How does a small helical protein hold on to a surface that is part grease and part charge? The target here is a polyketide cyclase from Pigmentibacter, and the site mixes aliphatic and aromatic side chains with lysine, arginine and the backbone of a strand. A binder must cover the nonpolar groups while compensating any polar group it takes away from water. All structures and binding outcomes here are computed predictions, and none has been measured.

The target sequence: MAKKTRGRCIIVNIVTIGGVMWRYKYEKTYENIEKKTIWELWSDIENWKKWNPGIKDSKLNGSFSEGSTFTLITLEGREVNLKLIEVVKEHKFVDCTQLPGAKMYGIHEIIPEKNGVRLVTIIKIEGILTFLWKRIIGNKIVQKIPQQTENLVELAKKT

The starting binder sequence: SAEERFRRLLSRLMRKYRRIIRRGEQRGMSEAEIARELDEAVDEPEDTIRRLFDEAYRRRRRR

Predicted structure:
């Protein structure tokens, strides 16, 4: 029964005088899932807790479009304010938040496949304090991304 | 305050990270080697740093 349905993970570092960056990518292909169904769950920010167990609460300010902001409350009670800096309907969105000495990005893509989609989640941190934030926040976030993606797809199948 | 202590920690770490990167480039170290040094440069326990961050950025909560 080893169908090789596991997701794939890639980590990239850049460390130079000109810039410091850390990037984690997770991707997995799912059959019999439509891009529209995934997009509806992603754009419904206020219901992210239904598939993302690290989120206690979330609120979108305005529409799900480039330039809009949204707020997440983590299970630890921390408030995170994010901005949607790129939104391409049914294809991609990018959120960005400012951390002391760094910026953190969430990059989310839907890539069409023959009988489904390939879902891509990228966490990127850049700035002089990148490796601090990788250690105390980033590693914990990326540890949960595979299960978070499975939860999202399971919810998509039930709708 | 927790916020003030956190900012001081960040300032010290910023200077340390810049030093590590510049020294590594001067010595011809690879990016992977420099990244490893940055990973290892945090002297404070992770739980302590995380608590300070959470206290500094915690949203006020009701009872």

The binder has 63 residues in two helices. In the starting model, its first helix lies against target P100, I128, L129, L132 and W133 and reaches V15 to I17. Its second helix runs past target V15, F131, K134 and R135 towards R78 and E79. Each mutant is made from the current lead and compared with it, beginning with this design.

We start with E31Y and R59Y. In the binder's second helix, E31 rests on target V15 and R59 forms a salt bridge with target E79. Under these replacements, interaction with the target is predicted to be strongly disfavoured, and neither is kept. Y31 still touches V15, while Y59 meets target I73, E79 and the backbone of G77 but cannot supply the salt bridge. Binder I21 also loses target V15 and I17. The missing charge pair and the disturbed packing could each contribute.

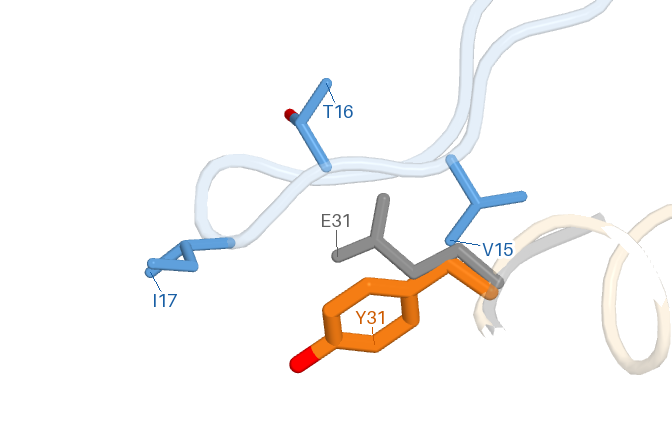
E31Y beside target V15, T16 and I17, with the old binder laid onto the new pose, the old side chain gray, the new one orange and target residues blue. Only one of the repeated predictions is pictured each time, with dashes for its possible hydrogen bonds; the text goes by what most predictions agree on, which may be fewer bonds.

The next mutant pairs E31I, at the same contact with target V15, with D54S, where the aspartate only grazes target R78. With this pair, predicted affinity falls sharply, and the lead is unchanged. The model cannot place the binder with confidence, so there are no new contacts to interpret. Putting a hydrophobic residue beside a valine evidently guarantees nothing.

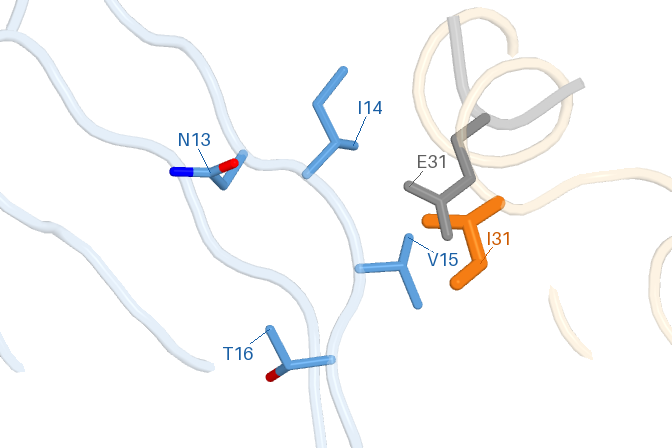
E31I with target N13, I14, V15 and T16.

Consider D43A with A56V, both in the second helix, where neither original residue has a lasting contact with the target. Against the current lead, this mutant likely wins on binding, and both replacements carry forward. A43 just brushes target R135 and V56 makes no regular contact, but binder V42 now meets R135, and binder R50 gains a hydrogen bond to its backbone. The benefit may be indirect: alanine suits a helix better than aspartate and might help seat this stretch. We cannot separate the two replacements.

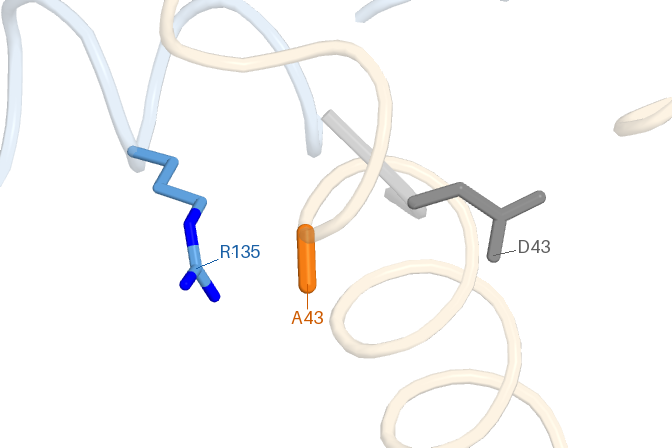
D43A with target R135.

Now take E25R and R59L. Binder E25, late in the first helix, lies against target T16 and I17 and hydrogen-bonds to the I17 backbone. In this lead, binder R59 touches target I73 and the G77 backbone. With the pair in place, the target is predicted to be engaged less well, so both are dropped. R25 bonds to the T16 backbone instead, L59 has no stable contact, and binder I21 loses target V15, T16 and I17. Loosening that patch is a plausible cost, though either replacement could be responsible.

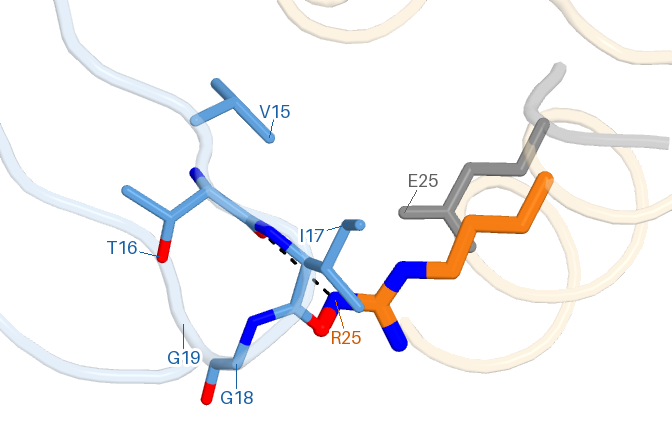
E25R with target V15, T16, I17, G18 and G19.

V42T comes together with Y57E. Binder V42 leans on target R135, and binder Y57 shares a backbone hydrogen bond with target E79. Set against the current lead, the mutant shows superior modelled binding and becomes the new lead. T42 touches target L132 as well as R135, while E57 has no persistent partner. Binder F6 gains target P100, and binder R61 gains E79. Threonine keeps the branched shape of valine and adds a hydroxyl, which may suit a boundary between leucine and arginine, but its share of the gain is unknown.

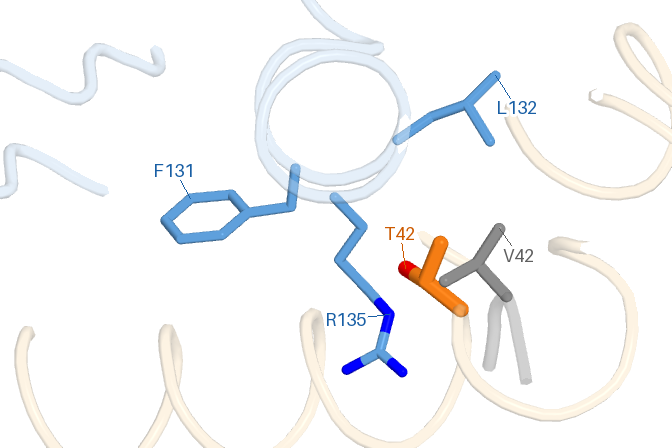
V42T with target F131, L132 and R135.

D54E lengthens a binder side chain that now forms a salt bridge with target R78. Given this replacement, predicted binding stays level, and D54 is retained. E54 keeps the charge but loses the contact. The bridge therefore seems to be worth little, as is common for ion pairs that compete with water.

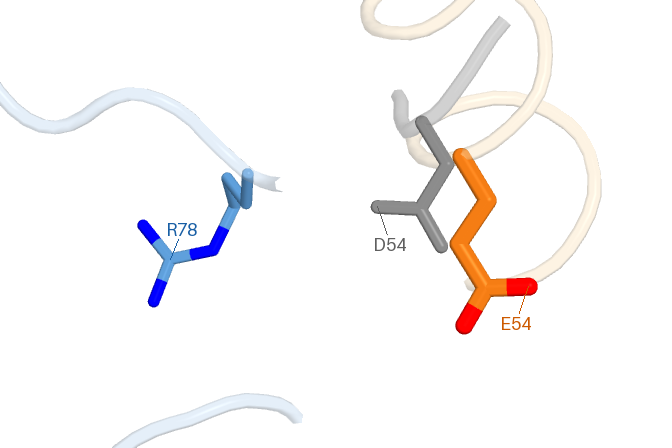
D54E with target R78.

In the first helix, L13F replaces a leucine that sits against target L129 and L132. Under this replacement, interaction is expected to be disfavoured, and the leucine stays. F13 touches only L132, and binder F6 loses target P100, although binder L10 and Y17 gain packing on L132. A rigid ring probably fits this space less well than leucine and shifts its neighbours.

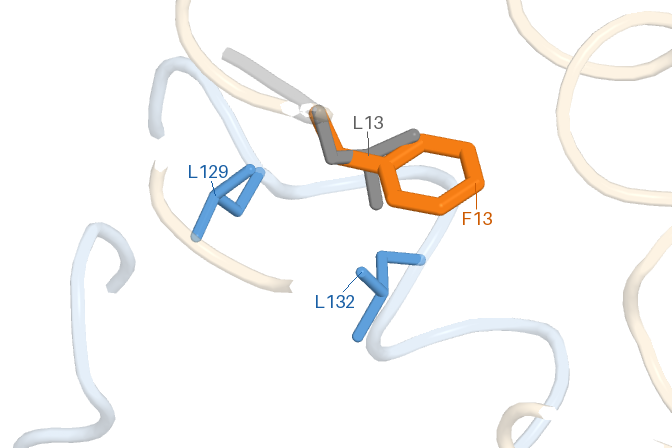
L13F with target L129 and L132.

The next pair is A43E and F53Y. Binder A43 skims target R135, and binder F53 lies against target P100 and W133. With these replacements, computed affinity falls, and neither is adopted. Y53 keeps the same partners, and E43 forms no bridge to R135 despite its charge. Meanwhile, binder D39 loses its own bridge to R135, and binder T42 loses target L132. The acid may unsettle this stretch, or the tyrosine hydroxyl may be costly in nonpolar surroundings.

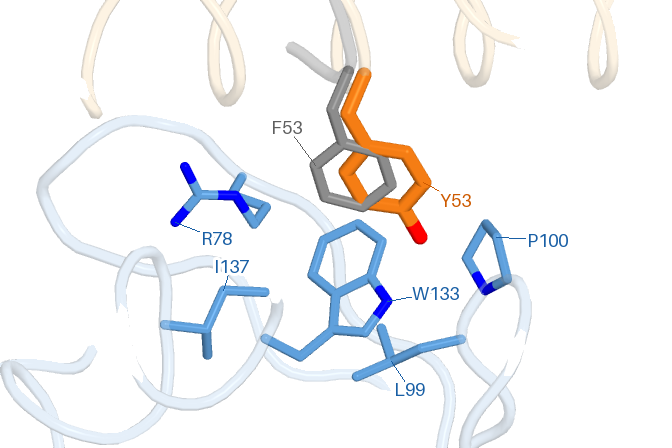
F53Y with target R78, L99, P100, W133 and I137.

D54S now appears alone, removing the binder aspartate that pairs with target R78. Against the current lead, it likely ties on binding and is not carried forward. S54 makes no sustained contact, while binder R50 gains a hydrogen bond to the backbone of target I136. This points to E31I as the more probable cause of the earlier sharp loss, although the background has since changed.

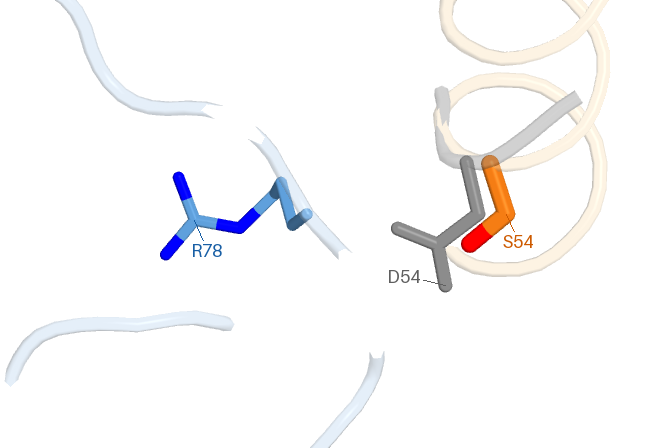
D54S with target R78.

M14A shortens a first-helix residue that contacts target I128 and L129. With it in place, the target is predicted to be engaged better, and this mutant takes over as lead. A14 still touches both residues, and no contact is gained, so the contacts do not explain the improvement. Methionine may simply be an awkward fit here.

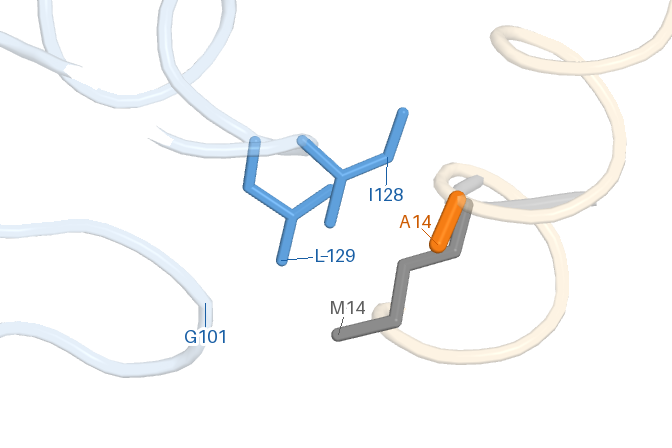
M14A with target G101, I128 and L129.

Y17V replaces a well-connected binder residue: the tyrosine covers target I128, L129 and F131 and hydrogen-bonds to the backbone of L132. When this mutant is set against the current lead, its computed binding is indistinguishable, and Y17 remains. V17 reaches only I128, binder A14 loses L129, and binder L38 picks up target V15. That gain might compensate, but the lesson is that a residue with many neighbours need not be indispensable.

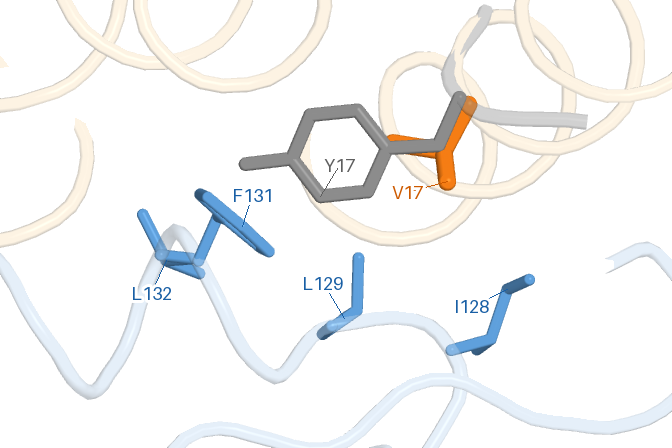
Y17V with target I128, L129, F131 and L132.

Further along the first helix come I21L and R22K. Binder I21 nestles against target V15, T16 and I17, and binder R22 touches I17. Given these replacements, modelled binding stays level, so the lead stands. L21 trades I17 for target V20, K22 keeps only a glancing contact, and binder E25 and E31 lose their hydrogen bonds to the target backbone. Preserving a nonpolar side chain on this patch may be enough.

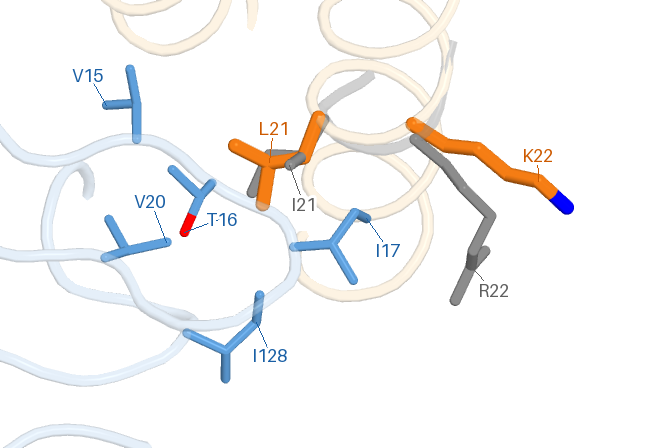
I21L and R22K with target V15, T16, I17, V20 and I128.

L13I is combined with A43N. Binder L13 spans target L129 and L132, while binder A43 sits at the fringe of target R135. Under this pair, interaction is predicted to be disfavoured, and both are discarded. I13 keeps only L129, N43 stays marginal, and binder D39 again loses its bridge to R135. Like phenylalanine, isoleucine reaches just one of the target leucines, suggesting that shape matters at binder position 13, although A43N may also contribute.

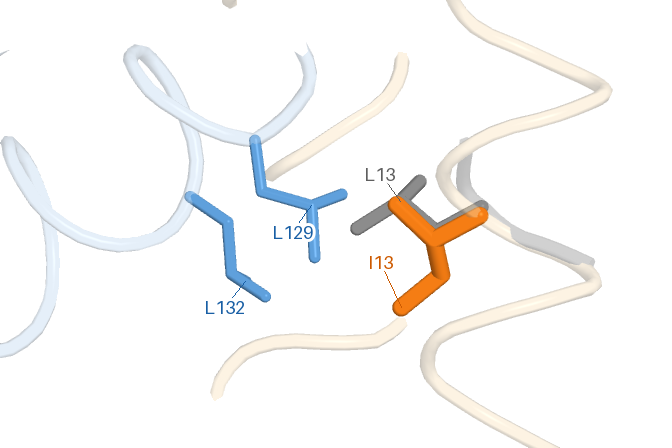
L13I with target L129 and L132.

D54W puts a large aromatic group in place of the binder's salt bridge to target R78. With it, predicted affinity stays where it was, and the lead keeps D54. W54 lies against R78, and binder T42 gains target F131 and a hydrogen bond to R135. Binder L13 loses both target leucines and binder F6 loses target W133, so gains and losses may cancel. Those L13 contacts alone cannot decide the outcome.

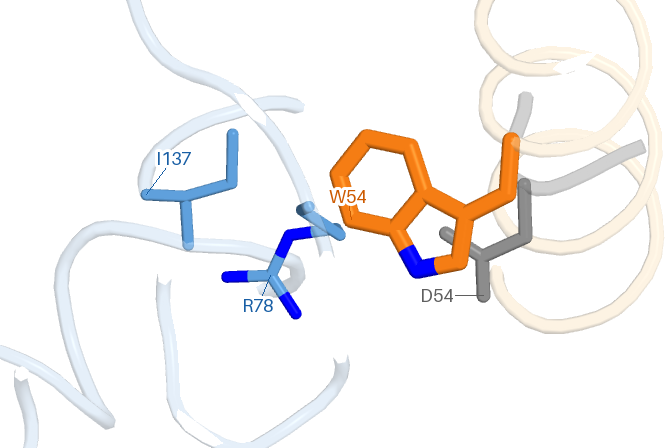
D54W with target R78 and I137.

Next are R18Q and E25D. Binder R18 touches target I128, and binder E25 contacts target T16 and I17, including the I17 backbone. Against the current lead, the mutant likely ties on binding, and neither replacement is kept. Q18 still meets I128, while the shorter D25 touches only I17 and loses the hydrogen bond. Binder L38 gains target V15. Neither the charge at position 18 nor that hydrogen bond appears essential.

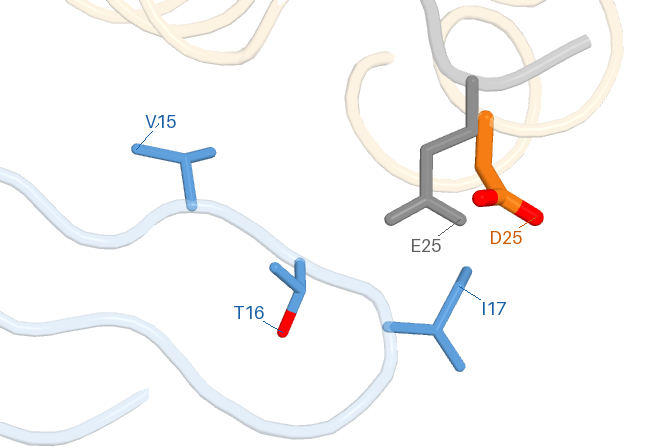
E25D with target V15, T16 and I17.

R18L, at the same contact with target I128, is paired with R50E. Binder R50 rests on target I136, close to the like charge of target K140. With these in place, the target is expected to be engaged about as well as before, and the lead is unchanged. L18 keeps I128, and E50 keeps I136 while forming salt bridges with target R78 and K140. The cost of stripping water from these charges may offset their attraction, or R18L may mask a gain.

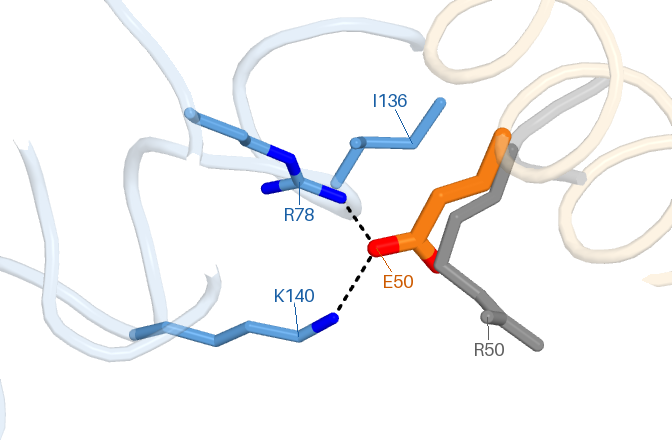
R50E with target R78, I136 and K140.

A14K puts a long side chain where the binder's alanine touches target I128 and L129. Set against the current lead, its predicted binding is indistinguishable, and A14 stays. K14 touches the same residues, presumably through its hydrocarbon stem. Small size alone therefore cannot explain the advantage over methionine. Alanine and lysine may both suit a partly exposed position better.

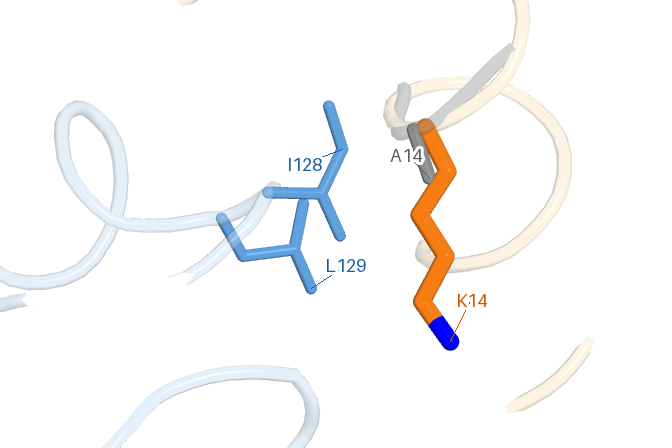
A14K with target I128 and L129.

The best design overall carries M14A, V42T, D43A, A56V and Y57E. It is predicted to bind far better than the starting design, and its interface is modelled with confidence.

Its sequence: SAEERFRRLLSRLARKYRRIIRRGEQRGMSEAEIARELDEATAEPEDTIRRLFDEVERRRRRR

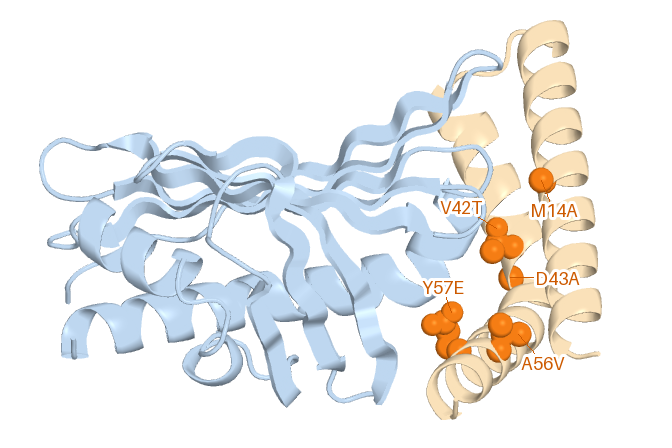
The whole final complex, with the target pale blue, the binder pale orange and side chains that differ from the start as orange spheres.

What does this target want? The predictions favour a nonpolar face over target P100, I128, L129 and F131 to W133, supplied by binder F6, L10, L13, Y17, A35, L38, I49 and F53. Leucine is preferred at binder position 13, while 17 accepts valine and 14 does better with alanine or lysine than with methionine. Over target V15 to I17, the models favour isoleucine or leucine at binder position 21, supported by I34, with glutamate retained at 31. Around target K134 and R135, the favoured arrangement is the binder acids D39 and E46 with T42 and A43, although none of these was tested alone.

The predictions argue against phenylalanine at binder position 13. Less certainly, since they came in pairs, they also argue against isoleucine at 13, tyrosine or isoleucine at 31, arginine at 25, glutamate or asparagine at 43, tyrosine at 53, and tyrosine or leucine at 59. Binder positions 18, 50 and 54 appear tolerant, and added salt bridges at the rim bring no clear predicted gain.